Student: The target is a response regulator receiver protein from Nitrososphaerota: MITCIVIDDDLNTTKVFSDLLELMGLDVLAIGHDGNDAISLYMKYRPELVFTDIMMPNTDGFYGIKKIREFDPNAKIVAVTADVSEETEKQLRELRITAIICKPFDQREIKQVLLEKYKINT

The starting minibinder has 66 residues: MKELLELFDKLNEKHKRFIVRIAKVWFNQITKEFKRKGINPTDEEIMEEVFEQLIVLAKDLLEEEQ

Co-folded model of the target and the binder:
């Protein structure tokens, strides 16, 4: 069972997204709400996948991704965001993030991205 | 909406509760997307998009229950 963490500042989104991931056979180890949580939970749980929102108050997803990359350059990270502007995609690619899910998310997009980008069959 | 209700009634209780929760999240996400674009849709217009996604999800869940 593939392990993961979910980072999003909206508590309703974290609950629903986590439930969707569990229905798809993933094991959600923890949830967090900002970029500081992303790195803290990554270090604590060492998940196989990170699902993180980008636009969060306090510390954003770019910050969280940078800190995770400094700790583990090979972390498998999936960006989950409503903002898929060219600028956001460029910043994500500079952090070596190619797995991007647009809100509103659904299980078909999640399955396709995990298979295509990380060879995870759900 | 009639198709969604028929599918919903066939789901087990766990999946019924999930459908209700994800519908709320998808409604809010779609509403925010329209607001960001400067569009002011009716609640009915938003729910039509939500219903289309919910029908697909409900069919997938029923298939897995079988």
């Amino acid at each position: 069972m593939i392990t993961c963490i979910v980072i999003d500042d909206d508590l309703n989104t974290t609950k629903v997204f986590s439930d969707l991931l569990e229905l798809m056979g993933l094991d959600v180890l923890a949830i967090g709400h900002d970029g500081n949580d992303a790195i803290s939970l990554y270090m604590k749980y060492r998940p196989e996948l990170v699902f993180t929102d980008i636009m969060m108050p306090n510390t954003d997803g770019f910050y969280g991704i940078k800190k995770i990359r400094e700790f583990d350059p090979n972390a498998k990270i999936v960006a989950v965001t409503a903002d898929v502007s060219e600028e956001t995609e460029k910043q994500l690619r500079e952090l070596r993030i190619t797995a991007i899910i647009c809100k509103p998310f659904d299980q078909r997009e999640i399955k396709q991205v995990l298979l295509e980008k990380y060879k995870i069959n759900t | 909406m009639k198709e969604l209700l028929e599918l919903f009634d066939k789901l087990n209780e766990k999946h019924k509760r999930f459908i209700v929760r994800i519908a709320k999240v998808w409604f809010n996400q779609i509403t925010k997307e329209f607001k960001r674009k400067g569009i002011n849709p009716t609640d009915e217009e938003i729910m039509e998009e939500v219903f289309e996604q919910l029908i697909v999800l409900a069919k997938d869940l029923l298939e897995e229950e079988q």

Where do they meet?

Tutor: The binder's second helix lies against Val16, Asp19, Leu20 and Leu23 on a target helix, and against the target loop from Lys103 to Asp106. Its third helix reaches target Leu23, Gln107 and Arg108. All structures and binding effects here are predictions, not experimental findings.

Student: Each trial is compared with the baseline, the best design so far. What does Gln53Met do in the third helix?

Tutor: Predicted affinity is much higher, and this becomes the baseline. Glutamine only grazes target Pro104, whereas methionine rests against both Pro104 and Asp106. Binder Gln29 also gains a hydrogen bond to the backbone of target Phe105. A flexible, nonpolar side chain probably covers the proline ring better than an amide.

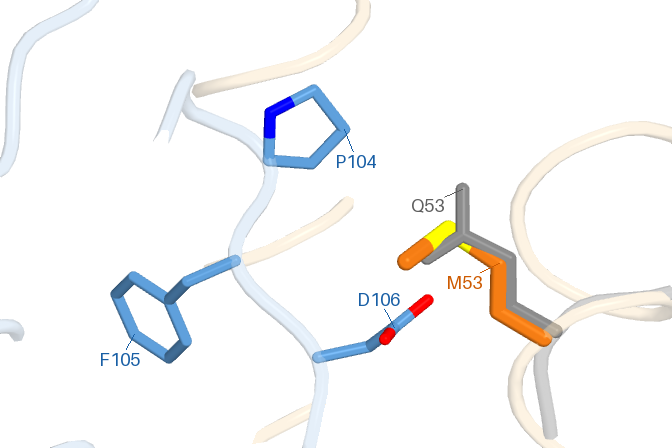
Gln53Met beside target Pro104, Phe105 and Asp106, with the old side chain gray, the new one orange and target residues blue. Each close-up shows one of several predicted models, with close polar atoms joined by dashes; a bond that most other predictions lack is treated as absent in the text.

Student: What about Val25Thr+Asp60Glu?

Tutor: Predicted affinity hardly moves, so neither is kept. In the second helix, threonine retains valine's contacts with target Val16 and Phe105 but loses Asn12. The longer Glu60 keeps the hydrogen bond to target Gln107 and adds packing there, while binder Trp26 loses target Asp106. These small changes may cancel.

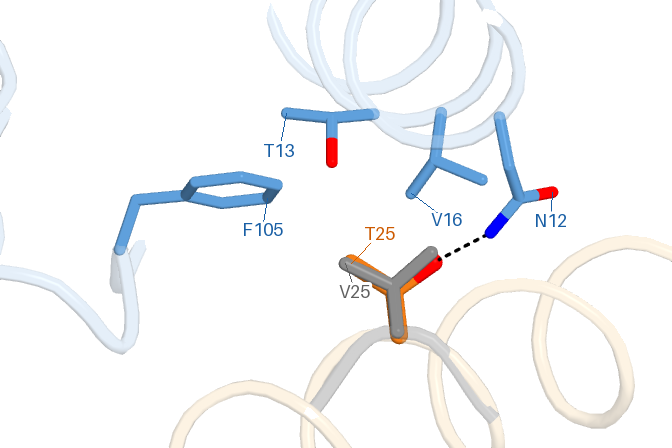
Val25Thr near target Asn12, Val16 and Phe105.

Student: And Met53Arg+Leu61Ala?

Tutor: That design is predicted to bind far worse. Arginine still touches target Pro104 and forms a salt bridge with Asp106, but farther along the third helix, alanine barely reaches target Leu23, which leucine covers. Either the lost nonpolar contact or the cost of burying a charge could be responsible.

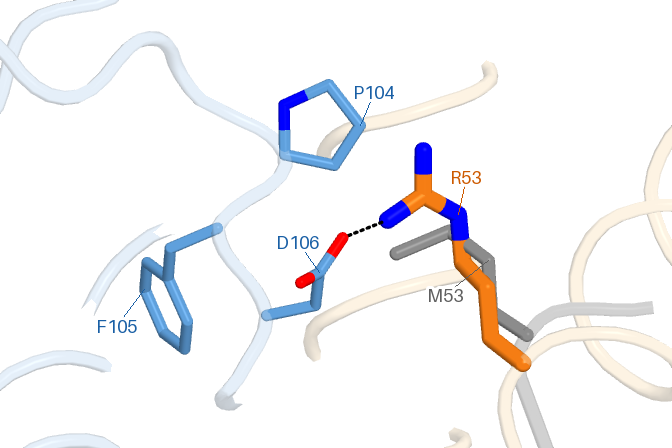
Met53Arg beside target Pro104, Phe105 and Asp106.

Student: How does Gln29Arg fare in the second helix?

Tutor: The modelled interaction gets much weaker. Glutamine fits against target Lys103, Pro104 and Phe105, while the arginine variant has no reliable placement. A long, positive side chain may be hard to accommodate near that lysine.

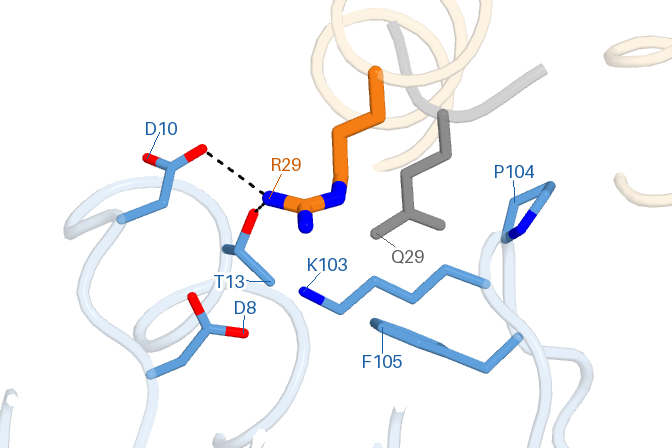
Gln29Arg with target Lys103, Pro104 and Phe105.

Student: And Gln29Met at the same spot?

Tutor: Predicted binding is about the same, so glutamine stays. Methionine keeps the loop packing and adds target Thr13, but gives up the backbone hydrogen bond, and binder Arg36 loses its packing against target Ala82. The added nonpolar contact may compensate.

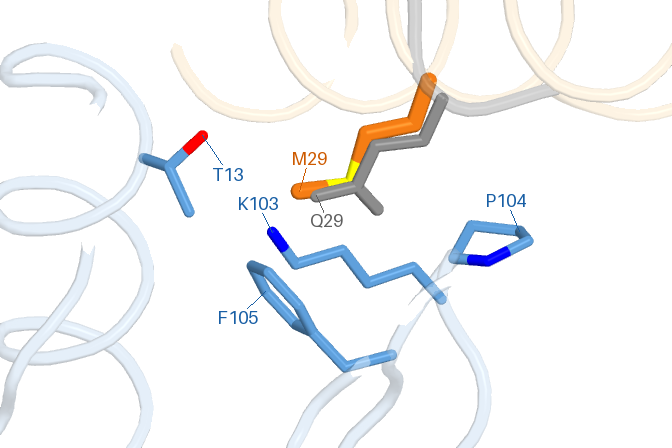
Gln29Met among target Thr13, Lys103, Pro104 and Phe105.

Student: What happens with Arg21Tyr+Ile22Leu?

Tutor: Predicted affinity is far lower. In the baseline's second helix, Arg21 forms a salt bridge with target Asp19, and Ile22 touches target Val16. Tyrosine removes the charge and leucine shifts the branching, but the variant's position is uncertain and neither replacement can be singled out.

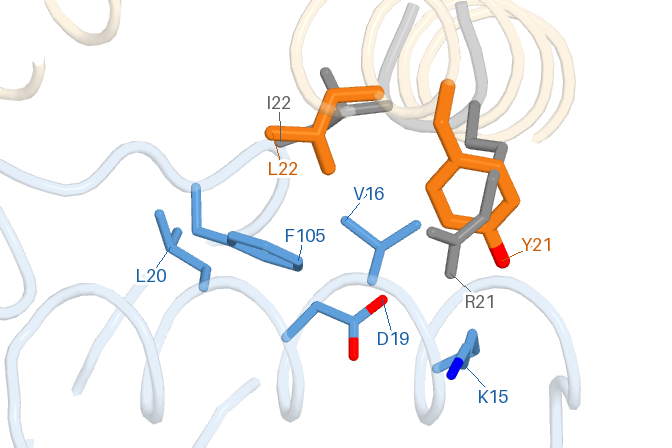
Arg21Tyr+Ile22Leu near target Lys15, Val16 and Asp19.

Student: What does Val56Asp do?

Tutor: It leaves predicted affinity essentially unchanged and is not kept. Like valine, this third-helix aspartate lies against target Arg108, and both it and binder Asp60 now form salt bridges there. Such pairs may gain little because water already solvates the charges well.

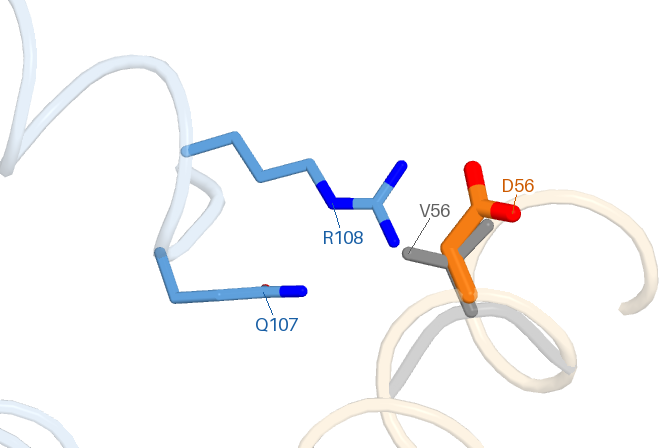
Val56Asp beside target Gln107 and Arg108.

Student: And Ile30Val, in the second helix?

Tutor: The modelled interaction is about as strong, so the baseline stands. Valine still touches target Pro104, and binder Glu33 joins it there. Isoleucine's extra carbon seems dispensable.

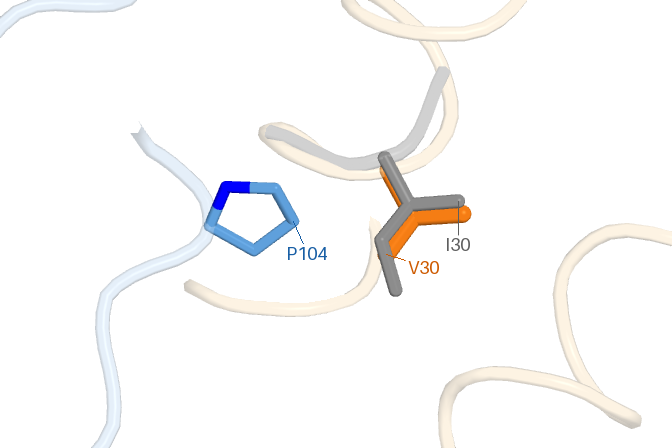
Ile30Val next to target Pro104.

Student: How about Arg36Val+Asp60Glu?

Tutor: This pair is predicted to bind about equally well and is left behind. Valine loses the packing and backbone hydrogen bond that second-helix Arg36 makes with target Ala82. Glu60 again adds packing against target Gln107, while binder Trp26 loses target Asp106. The arginine's contacts appear nonessential.

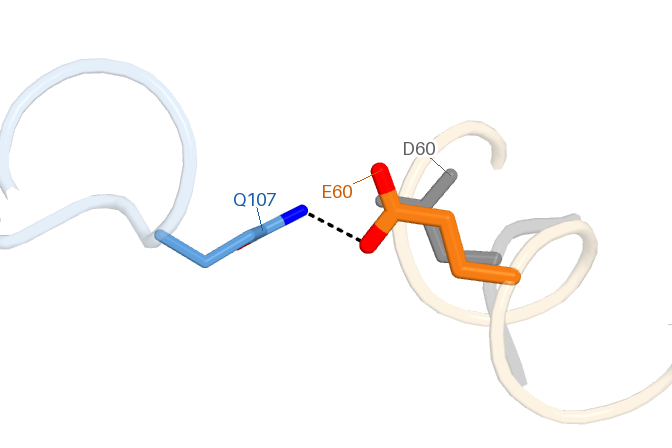
Asp60Glu next to target Gln107.

Student: What comes of Gln29Asp+Val56Glu?

Tutor: There is no real change in predicted affinity, and the baseline stays. Of glutamine's loop contacts, aspartate retains only target Pro104. Meanwhile Glu56 adds a salt bridge to target Arg108, and binder Trp26 gains packing against target Phe105. Those gains could mask a loss at position 29.

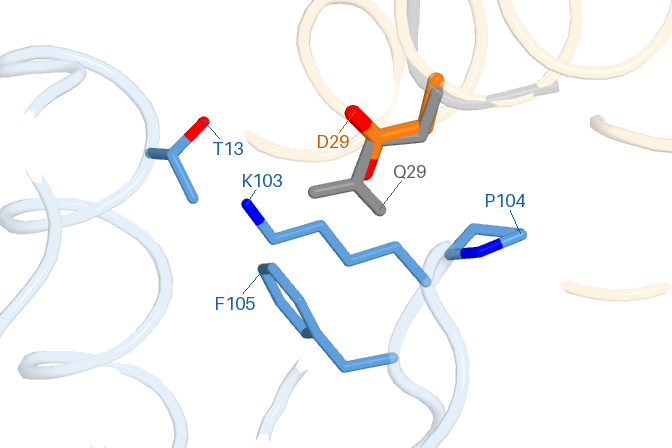
Gln29Asp with target Lys103, Pro104 and Phe105.

Student: And Ile30Phe+Leu57Tyr?

Tutor: This is expected to be a much weaker binder. Phe30 still meets target Pro104, and third-helix Tyr57 rests on target Leu20, which leucine only brushes. However, binder Phe18 loses target Val16, Trp26 loses target Asp106, and Asp60 loses its hydrogen bond to target Gln107. One or both rings may wedge the surfaces apart.

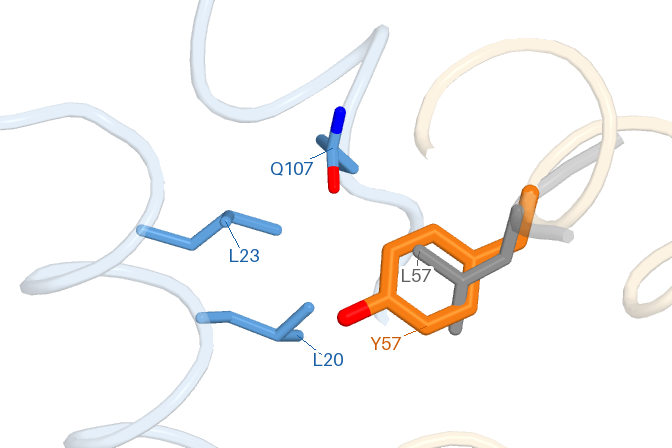
Leu57Tyr near target Leu20, Leu23 and Gln107.

Student: What about Ile22Arg alone?

Tutor: Predicted affinity is much lower. Isoleucine sits against target Val16, and with arginine the complex cannot be modelled confidently. A charge probably suits this nonpolar patch poorly.

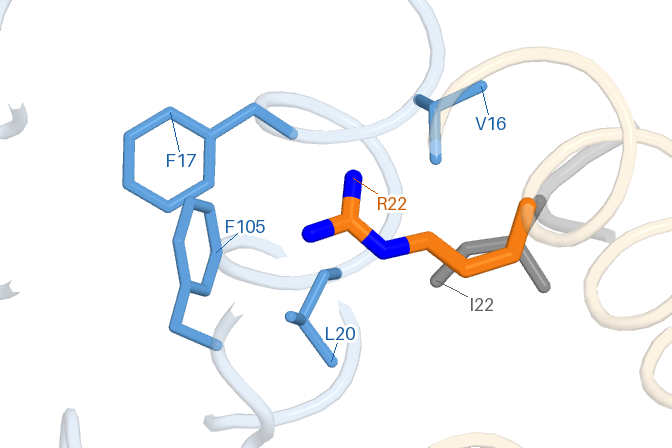
Ile22Arg among target Val16, Phe17, Leu20 and Phe105.

Student: How does Arg36Lys+Leu57Pro turn out?

Tutor: The modelled interaction gets far weaker. No dependable structure shows whether lysine keeps arginine's contact with target Ala82. Leu57 touches the target only lightly, but proline lacks the backbone NH that a helix needs. Disruption of the third helix is plausible, though this trial does not isolate it.

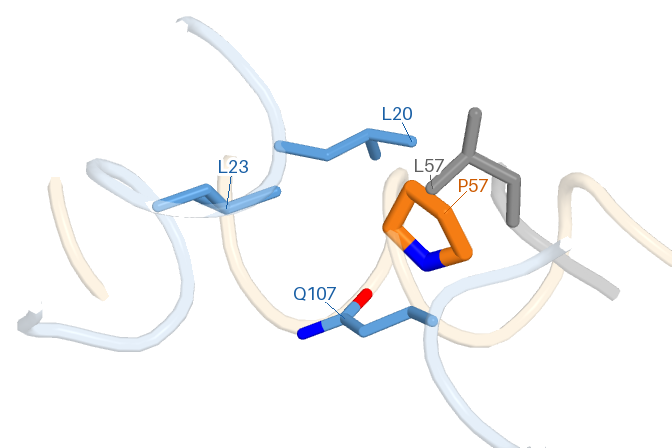
Leu57Pro near target Leu20, Leu23 and Gln107.

Student: And His15Ser+Met53Glu?

Tutor: It is predicted to bind much worse, with no trustworthy arrangement to inspect. His15, in the second helix, merely skims target Leu23. Glutamate is the likelier cause, since it could put a negative charge beside target Asp106, where methionine packs.

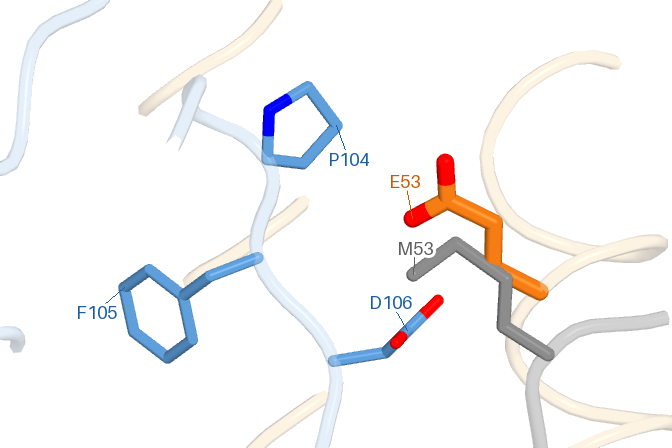
Met53Glu beside target Pro104, Phe105 and Asp106.

Student: What does Met1Asn+Val56Ala do?

Tutor: Predicted affinity is higher, and both replacements join Met53 in the baseline. Position 1, in a loop, makes no lasting target contact either way. Alanine still touches target Arg108, which gains a salt bridge with binder Glu52, while binder Val25 loses target Asn12. The smaller side chain may make room for that bridge, but a contribution from Asn1 cannot be excluded.

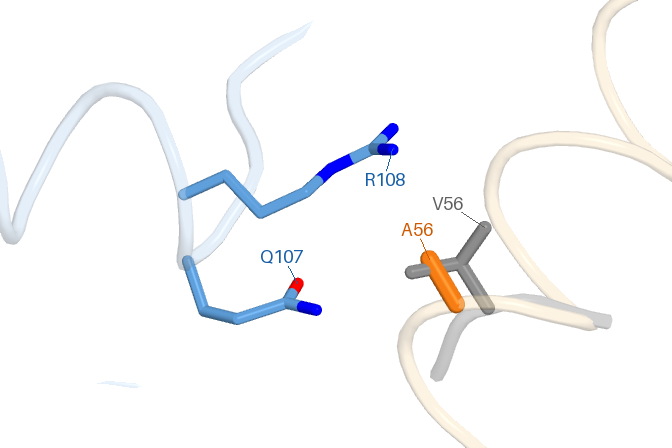
Val56Ala beside target Gln107 and Arg108.

Student: How does Gln29Phe fare on that baseline?

Tutor: The result is expected to be a far weaker binder. Phenylalanine reaches target Thr13 but loses glutamine's packing and hydrogen bond with Phe105. Binder Val25 also loses that target residue, and Met53 comes away from target Pro104 and Asp106. The rigid ring seems too bulky for this spot.

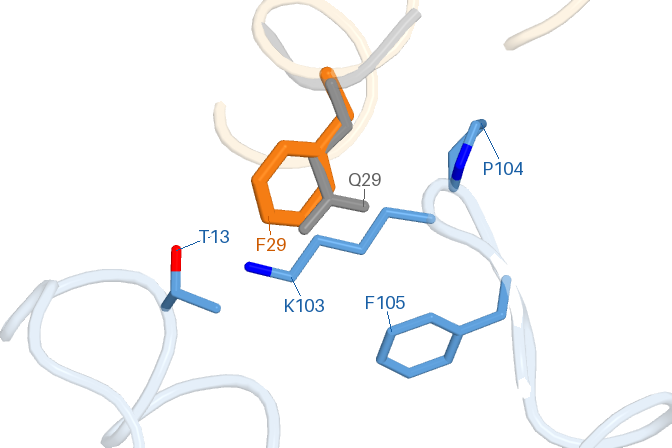
Gln29Phe among target Thr13, Lys103, Pro104 and Phe105.

Student: And Leu57Asn?

Tutor: Predicted affinity is sharply lower. In this baseline leucine lies against target Gln107, which asparagine scarcely reaches. Binder Phe18, Val25 and Arg36 lose packing with target Val16, Phe105 and Ala82, respectively, although contacts appear at target Leu23 and Asn12. Leucine may help seat the helices in a way a small polar residue cannot.

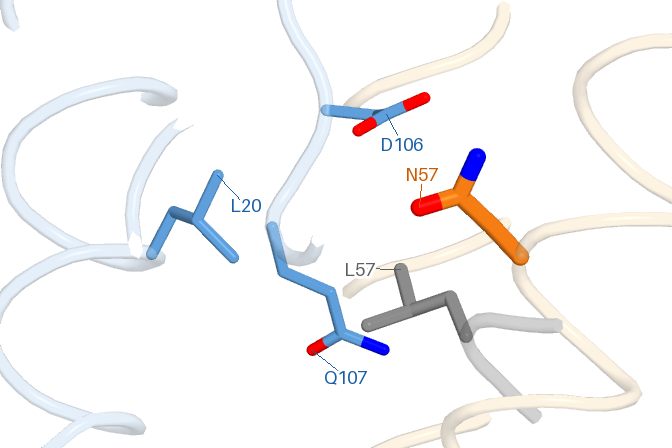
Leu57Asn near target Leu20, Asp106 and Gln107.

Student: What about Gln29Met+Glu64Leu?

Tutor: Predicted binding stays about level, so neither is adopted. Methionine again trades the backbone hydrogen bond for contact with target Thr13, and binder Val25 shifts from target Phe105 to Asn12. In the third helix, Leu64 hardly reaches target Leu23, just like glutamate.

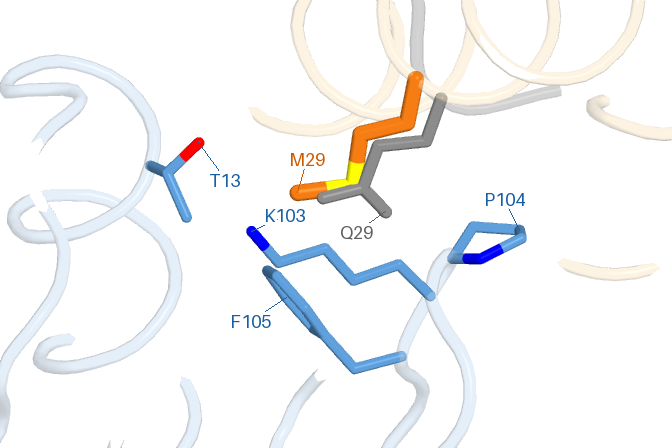
Gln29Met with target Thr13, Lys103, Pro104 and Phe105.

Student: Which design is best overall?

Tutor: Met1Asn+Gln53Met+Val56Ala, which has a confidently modelled interface and is predicted to bind far better than the start: NKELLELFDKLNEKHKRFIVRIAKVWFNQITKEFKRKGINPTDEEIMEEVFEMLIALAKDLLEEEQ

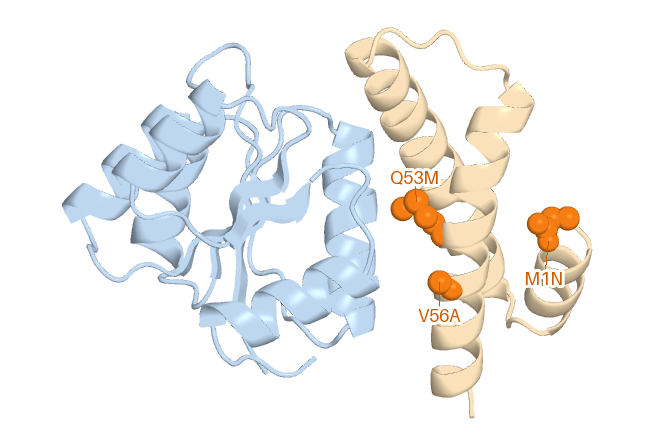
The final complex, with the target pale blue, the binder pale orange and the side chains of Asn1, Met53 and Ala56 as orange spheres.

Student: So what does this target want from a binder?

Tutor: The predictions favor nonpolar cover for the target helix around Val16, Leu20 and Leu23, supplied by binder Phe18, Ile22, Val25 and Leu61, with Arg21 pairing with target Asp19. At the target loop, they favor flexible, nonpolar Met53, the clearest single gain, alongside Trp26, which hydrogen-bonds to the backbone. Binder position 29 accepts glutamine or methionine, and position 30 isoleucine or valine. Leucine is preferred at 57, and a small residue at 56 may help.

They disfavor arginine at 22, arginine or phenylalanine at 29, and asparagine at 57. Paired replacements also caution against charge at 53, proline at 57, and aromatic rings at 30 and 57 together. An added salt bridge does not by itself ensure higher predicted affinity, and preserving the fit of neighboring residues appears to matter more.